# Side-chain variants of a minibinder against a DUF2288 protein

The target was the DUF2288 domain-containing protein from Ectothiorhodospira.

Target sequence: MQQDPAALRAHLQGEMGVITWPELQTHFARGALLAVTDSLDLLDVAMALVRDDRDTVEDWLRSGTLRQPGIEHARDWETRRPRFQAVVVAPWVLVKESAH

Starting binder sequence: SNKIDDAIYQYGGRAYIAYLLKAKYGKGSLEEAKKALDEILDQLDPNLPQVVFFRALIKSPEAAKEFMKEFFKAMSEEEIEEEVEEGLRILEER

The predicted pose of the binder on its target:
Amino acid sequence: MQQDPAALRAHLQGEMGVITWPELQTHFARGALLAVTDSLDLLDVAMALVRDDRDTVEDWLRSGTLRQPGIEHARDWETRRPRFQAVVVAPWVLVKESAH
Amino acid sequence: SNKIDDAIYQYGGRAYIAYLLKAKYGKGSLEEAKKALDEILDQLDPNLPQVVFFRALIKSPEAAKEFMKEFFKAMSEEEIEEEVEEGLRILEER
């Protein structure tokens, strides 16, 4: 897994799914959700997490392009009910809003 | 030792809150634990769901349930009760 980036990316791609806000609520309540903004590729973030690339992840967290959502995000999602692409990199559930 | 988890947890993960409560405040009364928890939460983003949850839990288990019912309408009453019970274990098992 760790030594072949192309194989790891393909594996993570196969683990991706579409999910909705109701399905995410328990993960959000426990603080396990990480939201990926439009500027980042979901699989790039998943790859960085699996590879323990702390410097890159910290830069994204600091810039806000990767973030733990707050209750304002939950209110917005409850209203808009967007769909998400999701992948699990335990203990985290990474989500990115689908374009629509 | 996953350093990425540590970096993310510094933004207020539930496990980090539990760790700080146990490590910094030791054994004491429930009221002392609630005061210590308030101080930990003061250092975190007040909009994080786990922060809001624990603020409510300090007031009462019922307040924590009410928060969850209001913001997590797809969660079952059983799921909500499980989350409140887990929160109480964190508060009571320092």

All structures and binding outcomes described here were computed predictions, and none was tested by experiment.

## Round 1: Y11I + R14M

Y11I + R14M left predicted binding about the same, and the starting sequence remained the working design. In the binder's first helix, Y11 had rested against target L61, whereas isoleucine lay against target Q68. In the second helix, R14 had pressed against the similarly charged target R30, which methionine only grazed. Relief of that repulsion may have been offset by lost packing, although the edits were not tested separately.

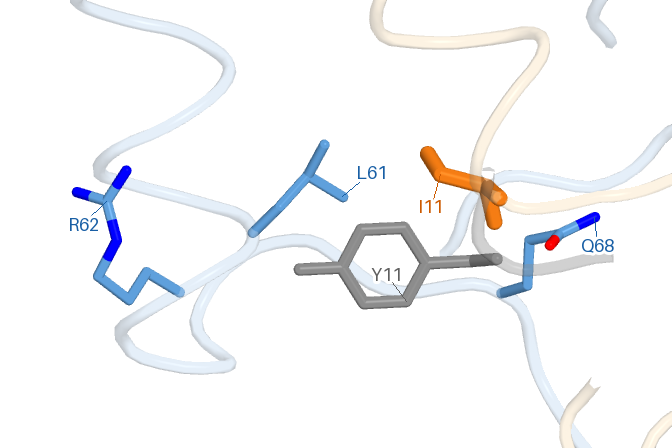
Y11I is shown with target L61, R62 and Q68, with the old side chain in gray, the new one in orange and target residues in blue. Dashes in these pictures mark polar contacts in a single prediction; the text goes by what most predictions agree on, which may be fewer bonds.

## Round 2: Q50N

Q50N made no appreciable difference to predicted binding and was not kept. Q50, in the binder's fourth helix, had formed a hydrogen bond with target Q68. Asparagine, which carries the same amide on a shorter arm, lost that bond and only brushed target A29, suggesting that the bond contributed little.

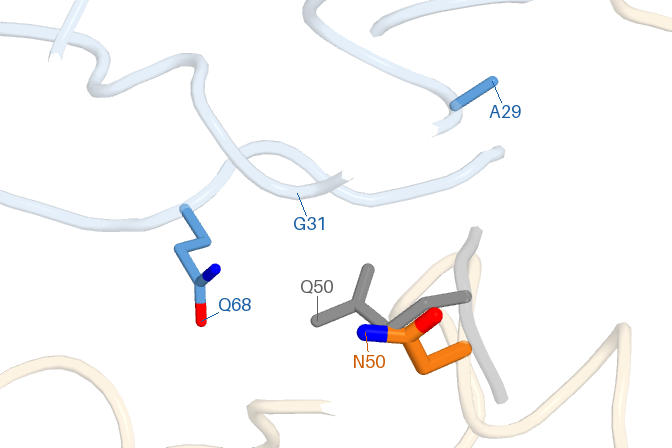
Q50N is shown beside target A29, G31 and Q68.

## Round 3: A7T

With A7T, predicted binding was essentially unchanged, so the working design retained alanine. This first-helix residue had sat against target E58. Threonine preserved the contact and added a hydrogen bond to target R54. The new bond perhaps did no more than repay the cost of removing water from the polar groups.

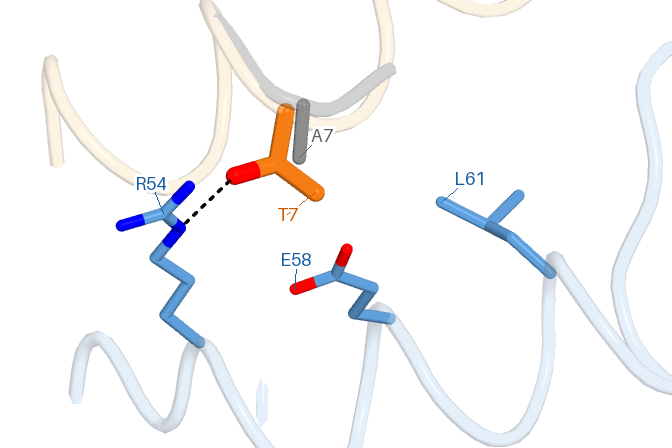
A7T appears with target R54, E58 and L61.

## Round 4: A7E

A7E made predicted binding much stronger and entered the working design. Unlike the alanine that had lain against target E58, glutamate had no stable contact with the target. The binder shifted position, separating its K3 from target R54 and its I4 from target L49 and D52.

No direct contact explained the gain. A negative charge near target E58 may have disfavored the original placement and steered the binder toward a better fit elsewhere, as neutral alanine and threonine would not.

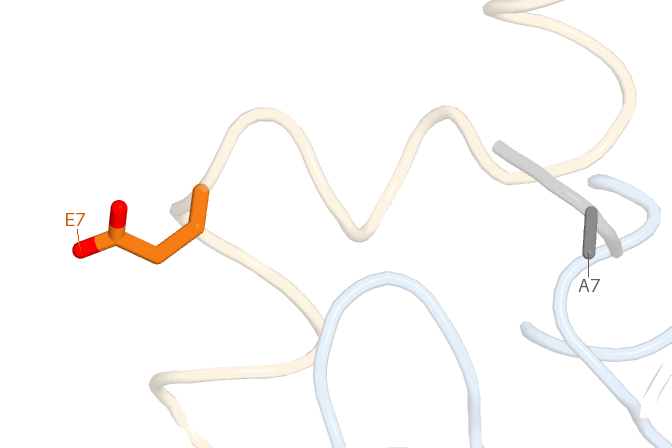
A7E is shown with the old binder laid onto the new pose and no target residue near enough to draw.

## Round 5: P49W + M75R

Predicted binding became far weaker with P49W + M75R, and the pair was discarded. P49, in the binder's fourth helix, had fitted against target F28, while the loop residue M75 had lightly touched target Q25 and T26. The variant could not be placed reliably on the target, so its contacts were unknown. The bulk of tryptophan, the charge of arginine or both could have been responsible.

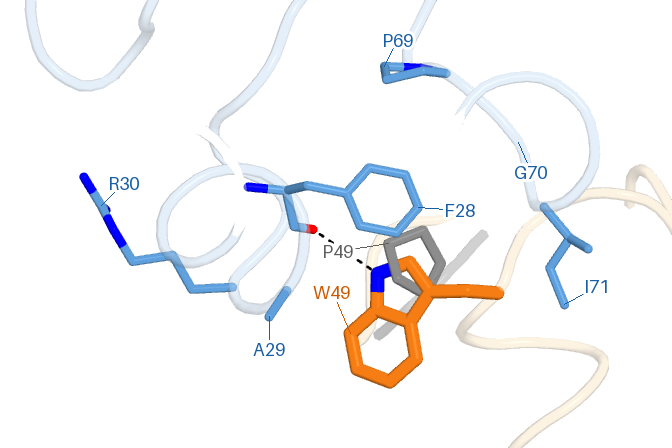
P49W is drawn among target F28, A29, R30, P69, G70 and I71.

## Round 6: L48Y

L48Y greatly weakened predicted binding and was set aside. Leucine in this binder loop had leaned on target Q68, but the larger tyrosine merely skimmed target R67 through G70. The binder moved, bringing its I4 against target D52, D53 and R54, while its R14 lost both packing and a backbone hydrogen bond with target R30. The aromatic ring probably fitted poorly in the space that leucine had occupied.

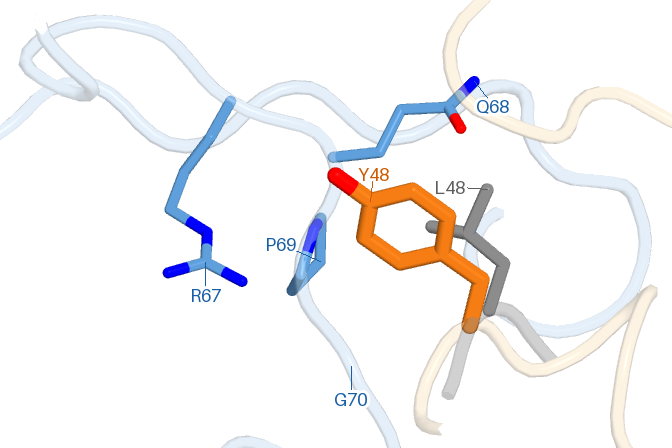
L48Y is shown alongside target R67, Q68, P69 and G70.

## Round 7: Y9F

After Y9F, predicted binding was much weaker, and tyrosine was retained. In the working design, this first-helix residue made only glancing contact with target P91. Phenylalanine settled against target W92, and binder E7 came close to the negatively charged target E58. Removing the hydroxyl may have encouraged the ring toward a hydrophobic neighbor at the price of charge repulsion.

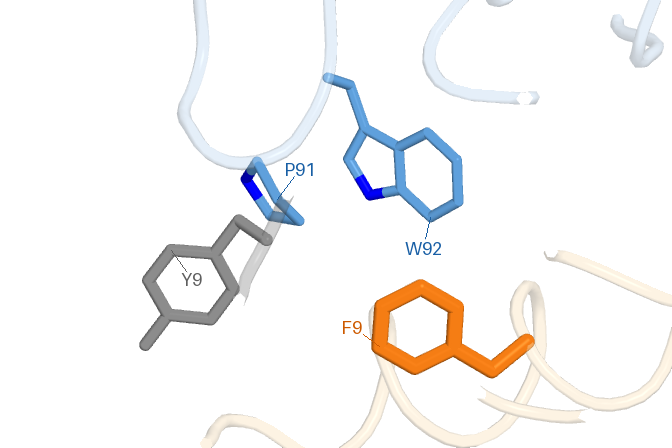
Y9F appears with target P91 and W92, with the old binder laid onto the new pose.

## Round 8: G12M + M75H

G12M + M75H gave far weaker predicted binding and was not carried forward. Both binder loop residues had been at the edge of contact, G12 with target R30, G31 and P91, and M75 with target Q25 and T26. No dependable bound arrangement emerged for the variant. Replacing glycine can crowd an interface or strain a turn, but that possibility could not be separated from the effect of histidine.

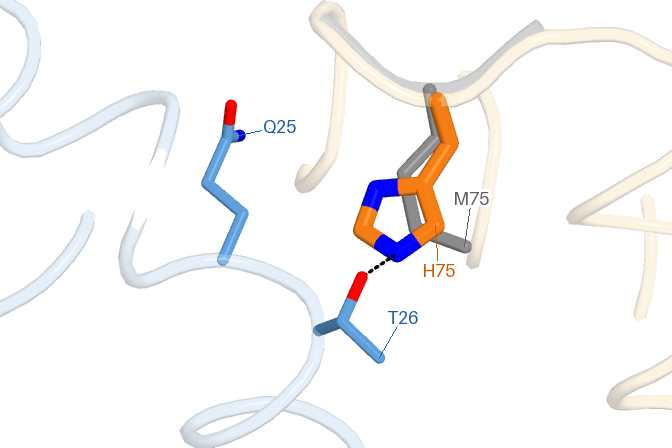
M75H is drawn with target Q25 and T26.

## Round 9: F71G

F71G weakened predicted binding sharply, leaving the working design as it was. F71, in the binder's fifth helix, had lain against target I71 and R75, whereas glycine made no lasting contact. The loss plausibly came from removing these interactions with nothing in their place, and the flexibility of glycine may also have loosened the helix.

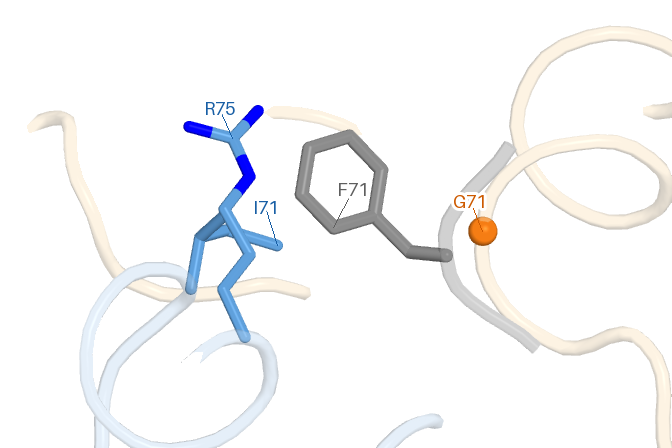
Binder edit F71G is shown beside target I71 and R75.

## Round 10: P49A

Predicted binding was far weaker with P49A, so proline stayed. Alanine still met target F28, but the binder repositioned. Its I4 gained contact with target D52 and R54, and its D5 with target P91, while its R14 lost the packing and backbone bond to target R30. Since the F28 contact survived, proline's contribution probably included shaping the start of the fourth helix through its constrained backbone.

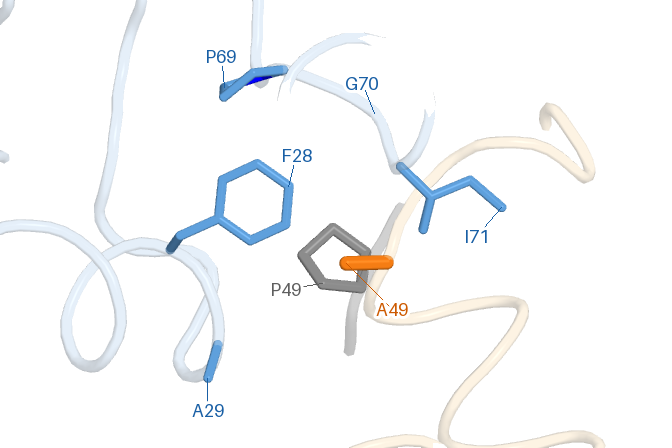
P49A appears among target F28, A29, P69, G70 and I71.

## Round 11: F71D + K73P

F71D + K73P strengthened predicted binding, and both edits joined A7E in the working design. At binder position 71, packing against target I71 and R75 gave way to a salt bridge with R75. In the following loop, K73 had made a backbone hydrogen bond to target Q25, whereas proline only brushed target Q25 and E78. Binder Y9 also gained contact with target R54, and binder M75 with target T26.

Aspartate, unlike glycine, supplied a substitute for the ring's interactions, and proline may have stiffened the loop. Neither edit could be credited alone.

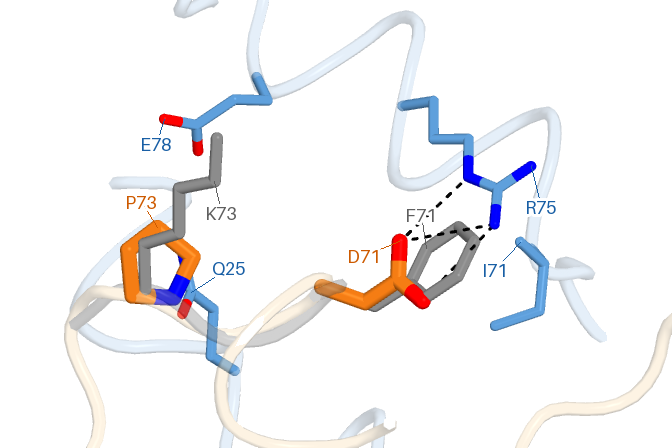
F71D + K73P is shown with target Q25, I71, R75 and E78.

## Round 12: M75Y

M75Y led to much weaker predicted binding and was dropped. Tyrosine in this binder loop lay against target Q25 and T26, just as methionine had, but E83 in the binder's sixth helix no longer nestled against target R30. The local contacts did not explain the size of the loss. A rigid ring may have been harder to accommodate than a flexible chain.

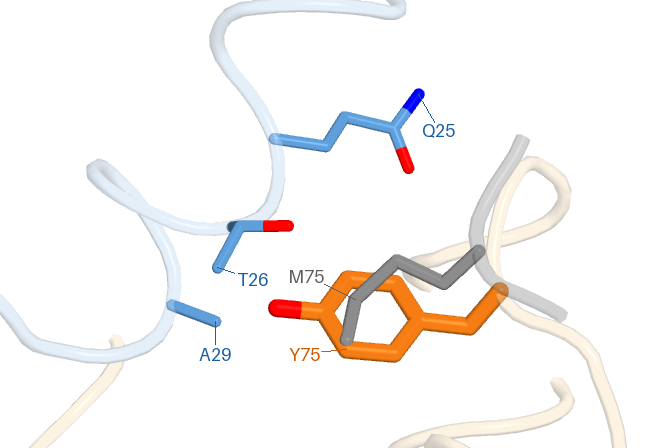
M75Y is drawn beside target Q25, T26 and A29.

## Round 13: P73I + A74L

With P73I + A74L, predicted binding weakened greatly, and neither edit was kept. Isoleucine made fuller contact with target E78 than proline had. Leucine touched target P22, Q25 and R81, whereas alanine had rested on P22 and made a backbone hydrogen bond to Q25. That bond disappeared, as did the contact between binder M75 and target T26. Together, the larger side chains may have disturbed the seating of the binder loop.

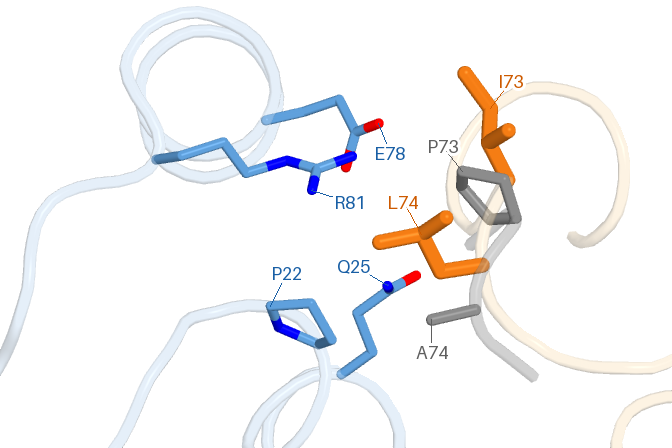
P73I + A74L appears with target P22, Q25, E78 and R81.

## Round 14: Q50A + D71F

Q50A + D71F produced far weaker predicted binding and was rejected. Alanine lost the faint contacts of binder Q50 with target A29, G31 and Q68. Phenylalanine exchanged the salt bridge for packing against target I71 and R75. The binder also shifted, restoring contacts near its N-terminus while losing the contact of Y9 with target R54 and the backbone bonds of G13 and R14 to target G31 and R30. The missing salt bridge may have mattered, but its effect was not isolated.

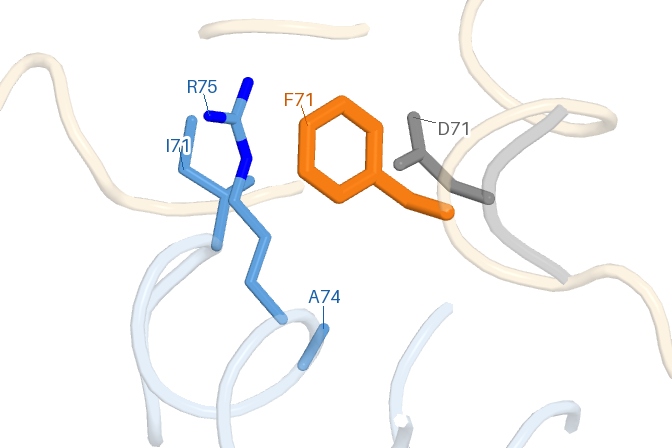
Binder edit D71F is shown with target I71, A74 and R75.

## Round 15: I4V

I4V left predicted binding at about the same level and was not adopted. Neither isoleucine nor the smaller valine held a steady contact from this binder loop. Although I4 had touched several target residues in the starting design, it now lay outside the interface, which probably explained its tolerance of trimming.

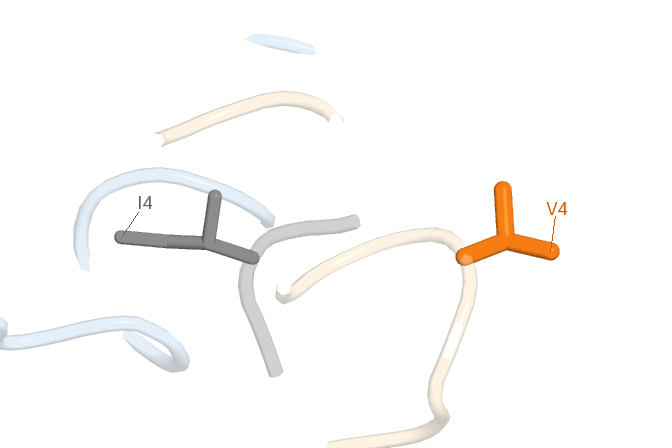
I4V is shown with the old binder laid onto the new pose and no target residue close enough to include.

## Round 16: F72L

Predicted binding grew stronger with F72L, which was added to the working design. Leucine in this binder loop kept phenylalanine's contacts with target Q25, F28 and A29 and also reached target W21. Elsewhere, binder V52 closed against target I71, binder P73 against target E78, and binder M75 against target A29. The smaller, branched side chain apparently suited this largely hydrophobic patch and let the surrounding surfaces fit more closely.

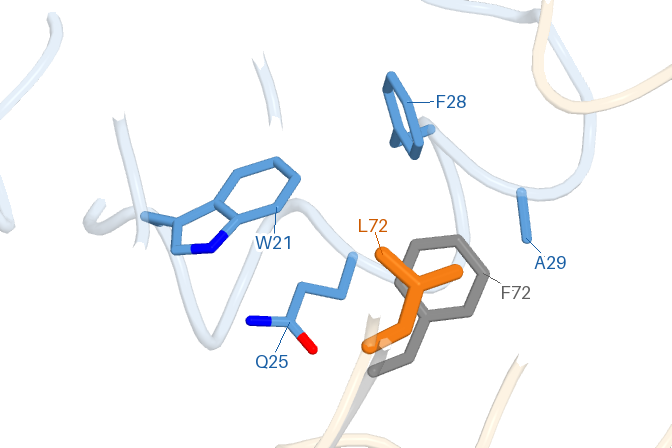
F72L is drawn among target W21, Q25, F28 and A29.

## Round 17: L48E

L48E made predicted binding much weaker, and the working design kept leucine. Close contact with target Q68 was reduced to light touches on target G31, Q68 and P69. The binder moved, returning K3 and I4 to target R54 while losing the Y9 contact there and the backbone bonds to target G31 and R30. Taken with L48Y, this suggested that the loop position needed a nonpolar side chain of moderate size.

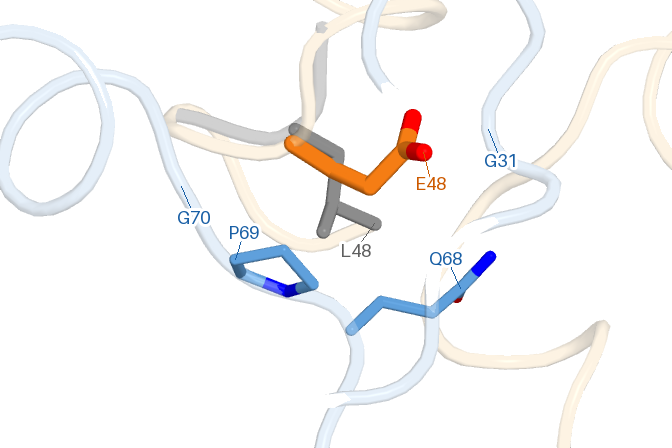
L48E is shown beside target G31, Q68, P69 and G70.

## The final design

The best design came from round 16 and carried A7E + F71D + F72L + K73P. Its predicted binding was far stronger than that of the starting design, and its interface was modelled with confidence.

Final binder sequence: SNKIDDEIYQYGGRAYIAYLLKAKYGKGSLEEAKKALDEILDQLDPNLPQVVFFRALIKSPEAAKEFMKEDLPAMSEEEIEEEVEEGLRILEER

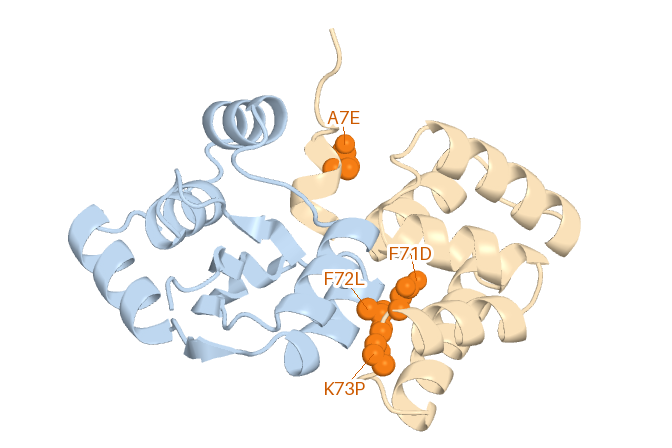
The whole final complex is shown with the target in pale blue, the binder in pale orange and the side chains that differ from the start as orange spheres.

## What the predictions favored

Along the target helix bearing W21, Q25, F28 and A29, the predictions favored a closely fitting binder loop, with leucine at 72, proline and alanine at 73 and 74, and methionine at 75. Aspartate at binder position 71, introduced together with P73, complemented target R75. Nearby, the preferred binder residues were a rigid P49 against target F28 and an aliphatic L48 against target Q68. Binder N47, V52 and F67 engaged target I71, and binder D6 and E83 formed salt bridges with target R54 and R30, though these binder positions were never varied.

In the binder's first helix, the predictions favored glutamate at 7, despite its lack of a partner, and tyrosine at 9, which ultimately lay against target R54 and V57 while binder I8 met target W92. The preferred placement also joined the backbones of binder G13 and R14 to target G31 and R30.

The changes to avoid, on these predictions, were an aromatic or acidic residue at binder position 48, loss of P49 or of the Y9 hydroxyl, glycine at 71, and added bulk across 73 to 75. Every shift that traded the backbone bond at target R30 for renewed contacts around binder I4 came with much weaker predicted binding.